Client: My target, a DUF488 domain-containing protein from Bacteroides, presents a loop tryptophan among lysines and arginines. How does my minibinder meet it?

Target: MEIYTSYFGKLKRLQESNILPVSITVIPPRWFGGRTYVELAPRRGMLGLSSDEYRKEFSKILRMNSPMKVYKDLEIMVRNDKKVAIALLCYESPEKFCHRHLVAEWFMEKLGIEVREFDYVPKIEAPVPEQLNLF

Starting binder: QLERALELFRGMTDRQLDRFNRAFFGEDFDAADLKDFFAGMDEEDKEDMIEQMMDYNPEEFLEILEQ

Here is the predicted structure of the unmutated complex.
């Protein structure tokens, strides 16, 4: 099963590619209408944290989760919805850092699964910007 | 209509953004976050998303455009 990161701006393209969009935000846009996986969402108490504080707090969320269990939960969603892949969505555009990229690092570290940003080619190198979102 | 929607997002007042936010996003978004979200999108993604928002609630979208 292929796993991507993406954002709500690519929803139409994800749907056209038969990729299951799943929100990992506290509250997705009202027009989204898709599935949410809140286990990988930040907590409301993380709003307004600095970059460093946000990384620390989200790392705690990831440590509370079994990577294999999360993978199997996502695989069940993909199978049940008869899709070919899954994309984990938040609000930030591909050039901006958000917690979805921490999830991508986590899958590589724990399971050896490469998770790439959907339909995105980095310009010079794969940057890891220190920009956090409140969602 | 798309061109008008793009111009609106560049010039919305805080009240218009708040109305837009409540109708299409959620109460936890503030006006500055919504502006940053839209400003960070490439034009093709922005156009696609505007179409999805208009499909979701065309009456509210048009009412906001007409303010």
């Amino acid at each position: 099963m292929e796993i991507y990161t993406s954002y709500f701006g690519k929803l139409k393209r994800l749907q056209e590619s038969n990729i299951l969009p799943v929100s990992i935000t506290v509250i997705p846009p009202r027009w989204f209408g898709g599935r949410t996986y809140v286990e990988l969402a930040p907590r409301r108490g993380m709003l307004g944290l600095s970059s460093d504080e946000y990384r620390k707090e989200f790392s705690k969320i990831l440590r509370m989760n079994s990577p294999m269990k999360v993978y199997k939960d996502l695989e069940i969603m993909v199978r049940n919805d008869k899709k070919v892949a899954i994309a984990l969505l938040c609000y930030e555009s591909p050039e901006k850092f958000c917690h979805r990229h921490l999830v991508a690092e986590w899958f590589m570290e724990k399971l050896g699964i490469e998770v790439r940003e959907f339909d995105y080619v980095p310009k010079i190198e794969a940057p890891v910007p220190e920009q956090l979102n409140l969602f | 209509q798309l061109e008008r929607a793009l111009e609106l997002f560049r010039g919305m007042t805080d009240r218009q953004l708040d109305r837009f936010n409540r109708a299409f996003f959620g109460e936890d978004f503030d006006a500055a976050d919504l502006k940053d979200f839209f400003a960070g999108m490439d034009e093709e993604d922005k156009e696609d998303m505007i179409e999805q928002m208009m499909d979701y609630n065309p009456e509210e979208f048009l009412e906001i455009l007409e303010q």

Consultant: Binder F24, F25, M49, Q52, M53 and Y56 surround that tryptophan, W31, while acids on helix 4 pair with target K10, K12 and R13. These structures and all effects on binding are a prediction model's presumably reasonable guesses, not measurements.

Client: With that as the baseline, what does D33→M/E44→D/Q52→R/Y56→K do?

Consultant: It is predicted to be deleterious. M33 reaches target L47 and R52 adds hydrogen bonds to the target backbone, but the shorter D44 loses target R13 and K56 loses target R30, which may outweigh those gains.

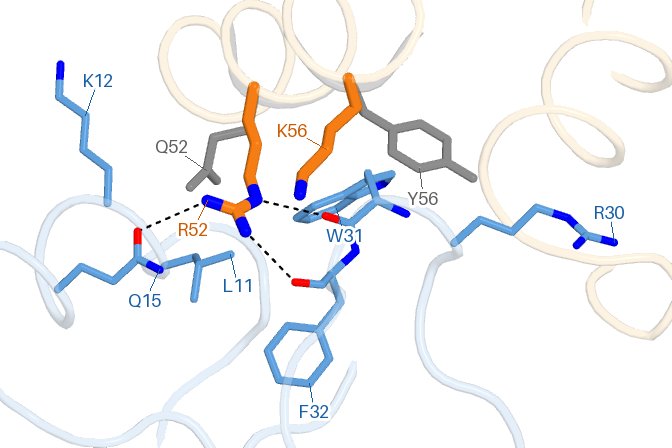
Q52→R and Y56→K near target Q15, R30 and W31, with old side chains gray, new ones orange and target residues blue. In every panel, a dashed line is a polar contact in that particular model; some don't hold up in repeat predictions, and the text doesn't count them.

Client: And R22→K/G26→F/D28→G/Y56→E?

Consultant: This mutant comes out behind in the prediction. F26 takes over packing against target I27, but G28 cannot form the salt bridge to target R44, and E56 abandons target R30 and W31.

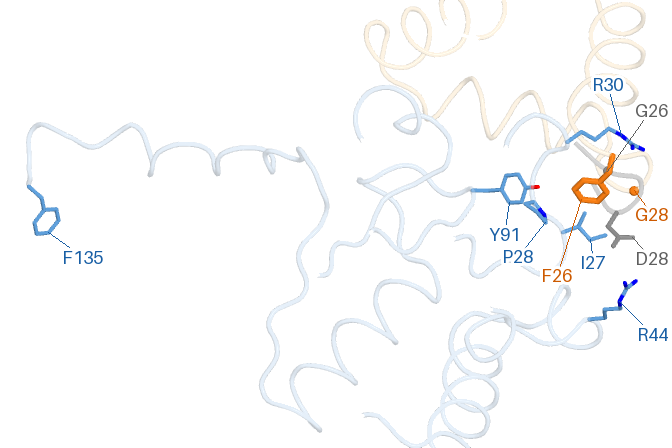
G26→F and D28→G near target I27 and R44.

Client: What about R22→G/F29→A/D45→E/Q52→F?

Consultant: It is predicted to be strongly deleterious, and no reliable complex emerges. Alanine removes the ring resting on target Y91, and phenylalanine cannot replace glutamine's hydrogen bond to target Q15; either might contribute.

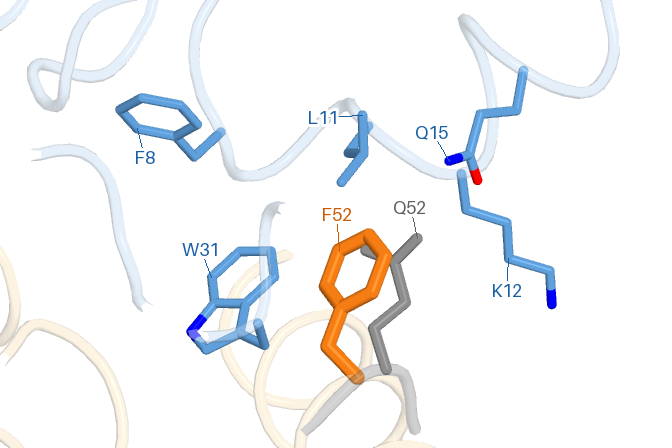
Q52→F overlaid on the baseline pose, near target L11, Q15 and W31.

Client: How does G26→M/E44→D/D45→E/Q52→R fare?

Consultant: It is predicted to bind more tightly and becomes the baseline. M26 gains packing against target Y91. The longer E45 gives up target Y7 but bridges target K10 and R13, while D44 retains R13 and R52 retains target Q15. Binder D36 also picks up target S93 and K96. Since D44 and R52 appeared in a losing mutant, and E45 in another, context probably matters.

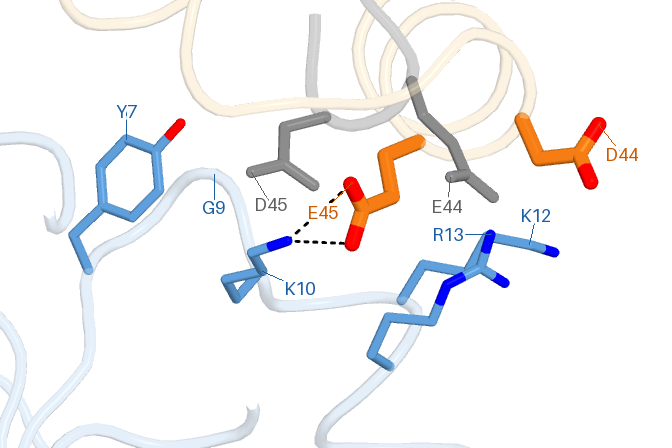
D45→E and E44→D near target K10, K12 and R13.

Client: From there, A23→V/F25→V/D36→F/E45→F?

Consultant: That falls far behind in the prediction, with no dependable placement. Phenylalanines replace the acids facing target S93, K10 and R13, and valine removes the ring against target P29, W31 and Y91, so polar and hydrophobic contacts probably both suffer.

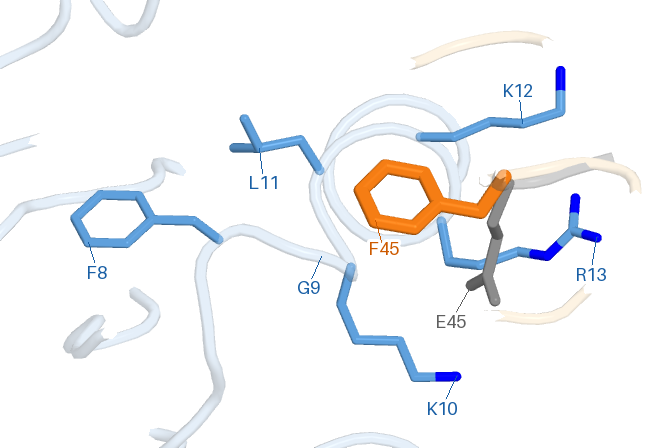
E45→F overlaid on the baseline pose, near target K10 and R13.

Client: What of D36→I/D44→K/R52→Q/Y56→L?

Consultant: Weaker binding is predicted. I36 loses the hydrogen bonds to target S93, and Q52 misses target Q15. K44 exchanges a salt bridge for likely repulsion beside target K12. L56 preserves the tyrosine's packing partners.

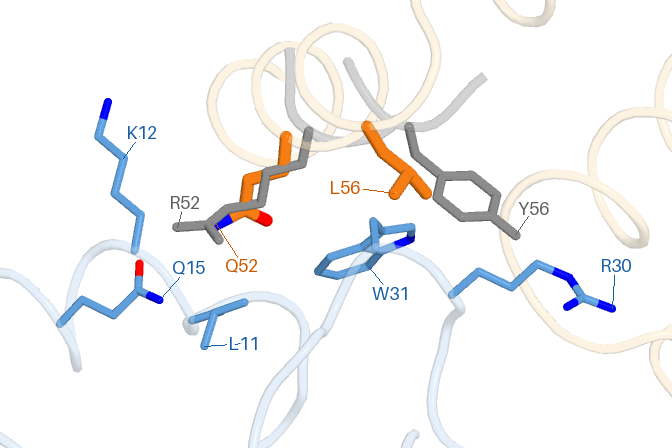
R52→Q and Y56→L near target Q15, R30 and W31.

Client: And N21→G/D33→Q/E43→R/D55→N?

Consultant: This is predicted to be beneficial, and all four substitutions join the baseline. None of these positions steadily touches the target before or after, so their contacts don't explain it. The effect may be indirect: binder F25 gains a backbone hydrogen bond with target R30, and binder E27 a salt bridge to it.

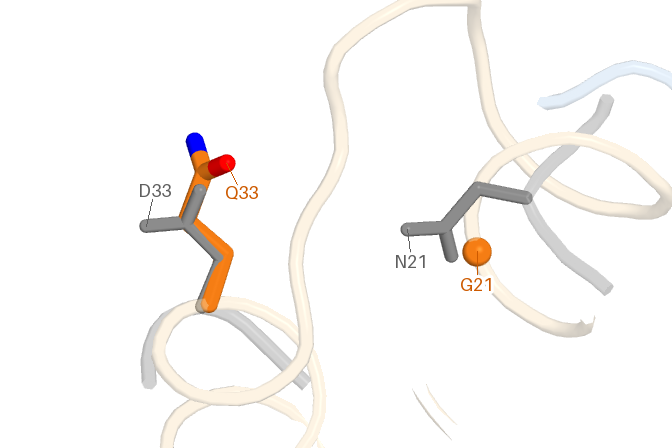
D33→Q and N21→G, with no target residue close enough to draw.

Client: What happens with F9→L/K35→R/Y56→K?

Consultant: It is predicted to be neutral, so the baseline stays. Positions 9 and 35 make no lasting target contact, and K56 lies against target R30 and W31 as tyrosine does, presumably using its hydrocarbon stem.

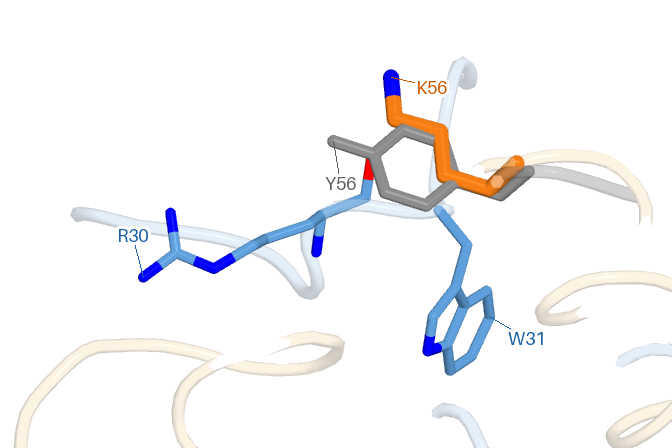
Y56→K beside target R30 and W31.

Client: How about A23→M/F24→I/E45→A/M49→I?

Consultant: It is predicted to destabilize the complex greatly. I24 loses the backbone hydrogen bonds to target R30 and W31, perhaps because a branched side chain shifts the main chain. A45 forfeits the salt bridges to target K10 and R13, and binder D44 lets go too. I49 still meets target W31.

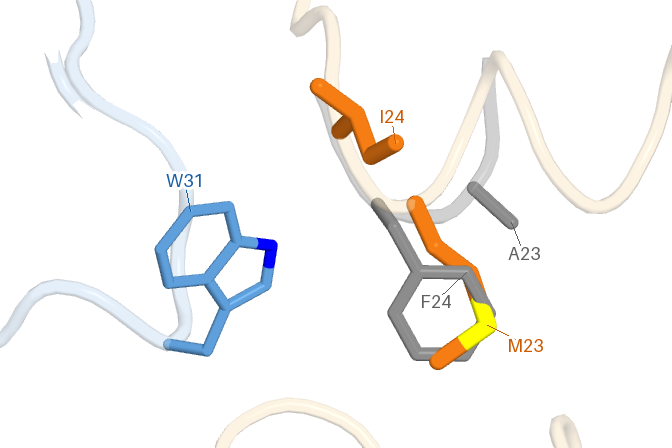
F24→I and A23→M near target W31, with the old binder overlaid on the new pose.

Client: And L8→K/F20→L/Y56→K?

Consultant: The prediction puts it about level, and it isn't carried forward. Positions 8 and 20 lie off the interface. K56 keeps its packing and adds a hydrogen bond to the backbone of target R30, while binder F37 and M53 slip off target W31, possibly offsetting that.

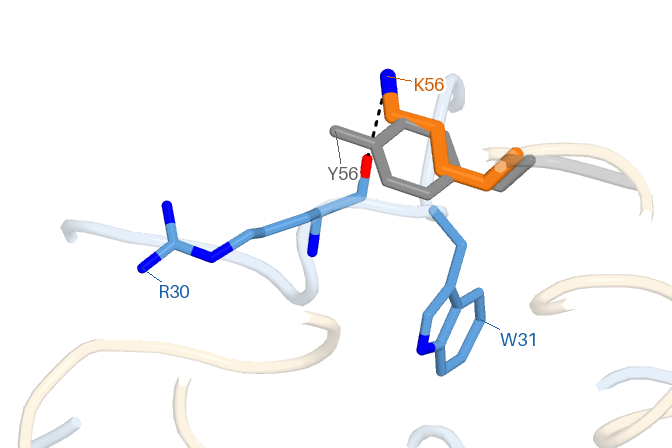
Y56→K with target R30 and W31.

Client: What does F25→W/D36→I/F37→W/Y56→D give?

Consultant: Much weaker predicted binding. W25 keeps its packing partners but loses the backbone bond to target R30, W37 loses target Y7 and G9 while gaining Y91, and I36 drops target S93. A salt bridge from D56 to target R30 doesn't compensate. The larger rings may disturb the close backbone fit.

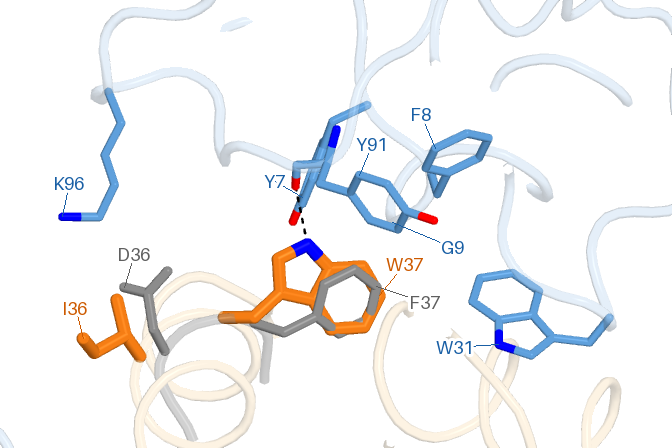
F37→W and D36→I near target Y7, Y91 and K96, with the old binder overlaid on the new pose.

Client: And R10→L/G11→N/R22→E?

Consultant: It comes out ahead in the prediction and is the new baseline. Position 22 keeps its backbone hydrogen bond to target R30 and, now negative, adds a salt bridge as binder E27 loses its own. Charge reversal is the plausible cause, since positions 10 and 11 make no steady contact, but no mutant isolates it.

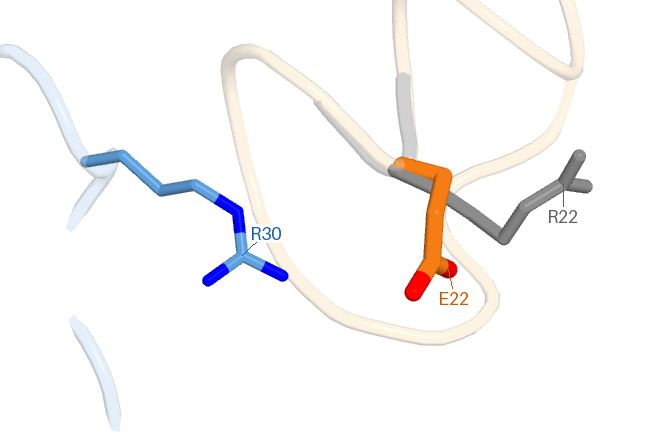
R22→E beside target R30.

Client: What about F24→L/F37→A/D42→N/M53→K?

Consultant: A large destabilization is predicted, leaving the pose uncertain. Alanine removes the ring covering target Y7, F8, G9 and W31, N42 lacks the charge that pairs with target R13, and K53 puts a charge near the hydrophobic patch. Any could be responsible, as could L24.

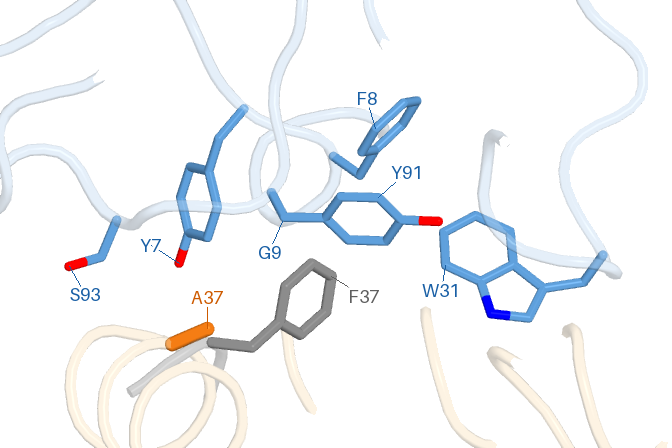
F37→A overlaid on the baseline pose, near target Y7, F8 and W31.

Client: How does D14→E/Y56→K/Q67→N compare?

Consultant: It is predicted to be deleterious. K56 again keeps its packing and bonds to the backbone of target R30, and the other positions are off the interface, so their contacts explain little. Binder E22 does lose its salt bridge to R30, which may matter.

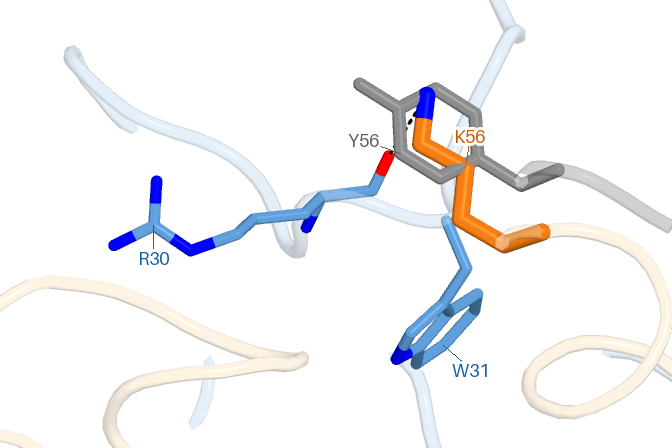
Y56→K next to target R30 and W31.

Client: And M26→G/R43→E/E45→D?

Consultant: These reversions come out far behind in the prediction. G26 loses target Y91, and D45 keeps its salt bridges to target K10 and R13 but no longer packs against them, suggesting that length matters alongside charge. Position 43 remains out of contact, while binder E22 and F25 each lose a bond to target R30.

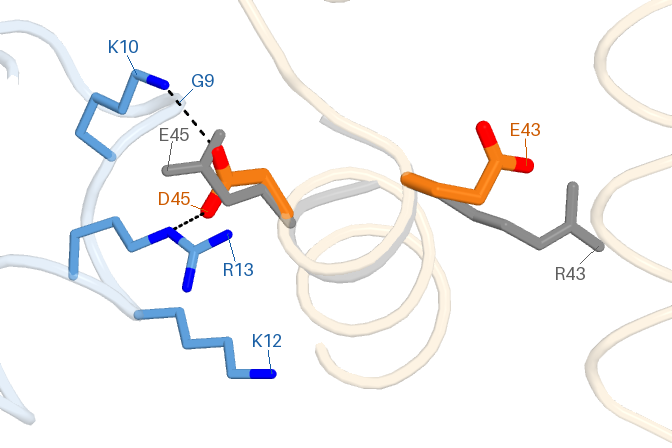
E45→D and R43→E near target K10 and R13.

Client: What happens with A23→M/F25→M/R52→Y?

Consultant: It is predicted to bind more weakly. Local contacts don't show why: M23 only grazes target R30, M25 preserves the phenylalanine's contacts, and Y52 adds packing against target K12 and W31. The cost may lie elsewhere, as binder D36 releases target S93 and K96.

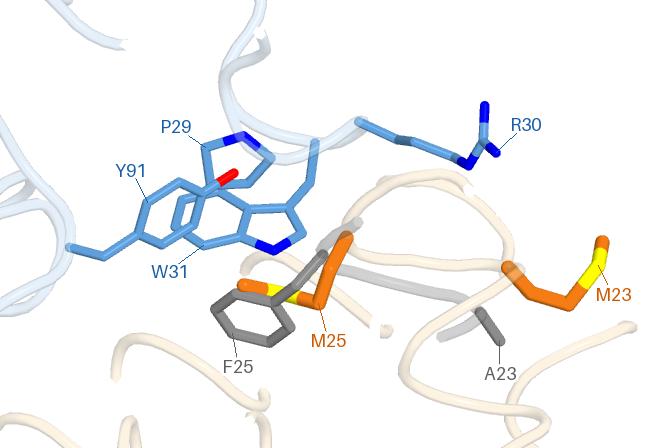
F25→M and A23→M near target P29, R30, W31 and Y91.

Client: And F25→L/F29→Y/F37→N/D42→L?

Consultant: The prediction is strongly deleterious, with no trustworthy pose. Positions 25 and 37 lose their rings against target W31, and L42 cannot pair with target R13, which probably undermines both packing and charge attraction.

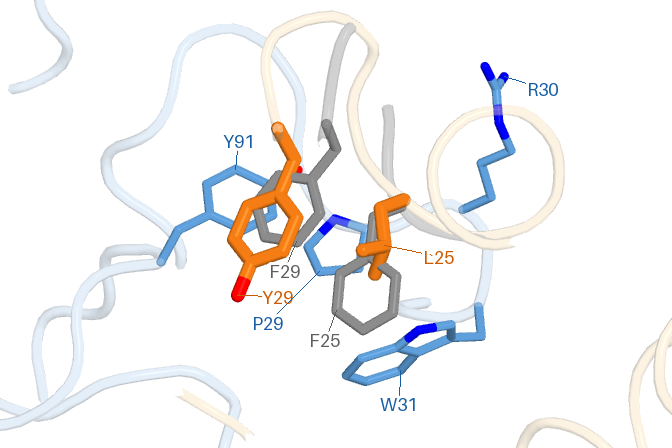
F25→L and F29→Y overlaid on the baseline pose, near target P29, W31 and Y91.

Client: Which design is best overall?

Consultant: The current baseline, far ahead of the start in the prediction, carrying R10→L/G11→N/N21→G/R22→E/G26→M/D33→Q/E43→R/E44→D/D45→E/Q52→R/D55→N.

Its sequence: QLERALELFLNMTDRQLDRFGEAFFMEDFDAAQLKDFFAGMDRDEKEDMIERMMNYNPEEFLEILEQ

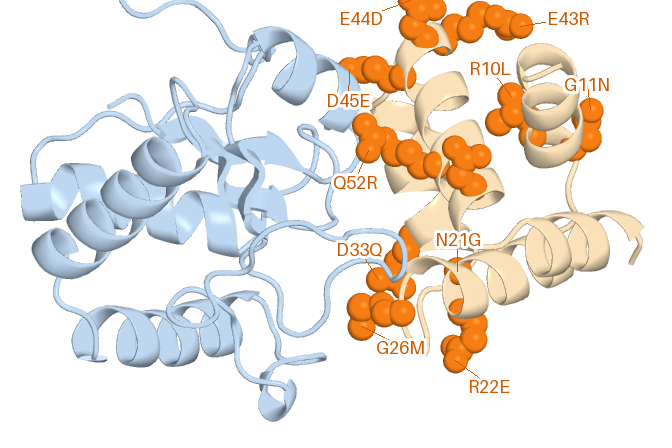
The final complex, target pale blue and binder pale orange, with side chains that differ from the start as orange spheres.

Client: So what does this target want from a binder?

Consultant: The predictions favor a hydrophobic center flanked by acids, though grouped substitutions make each position's role an inference. Binder F25 and F37 should cover target W31, with M26 and F29 against target Y91 and the backbones of F24 and F25 bonded to target R30. Around them, the favored residues are E22 for target R30, D36 for target S93 and K96, and D42, D44 and the longer E45 for the target's K10, K12 and R13. R52 supplies a hydrogen bond to target Q15, and position 56 suits tyrosine, sometimes tolerating lysine. The predictions disfavor shrinking or enlarging the central phenylalanines, and replacing those acids with hydrophobic or positive side chains.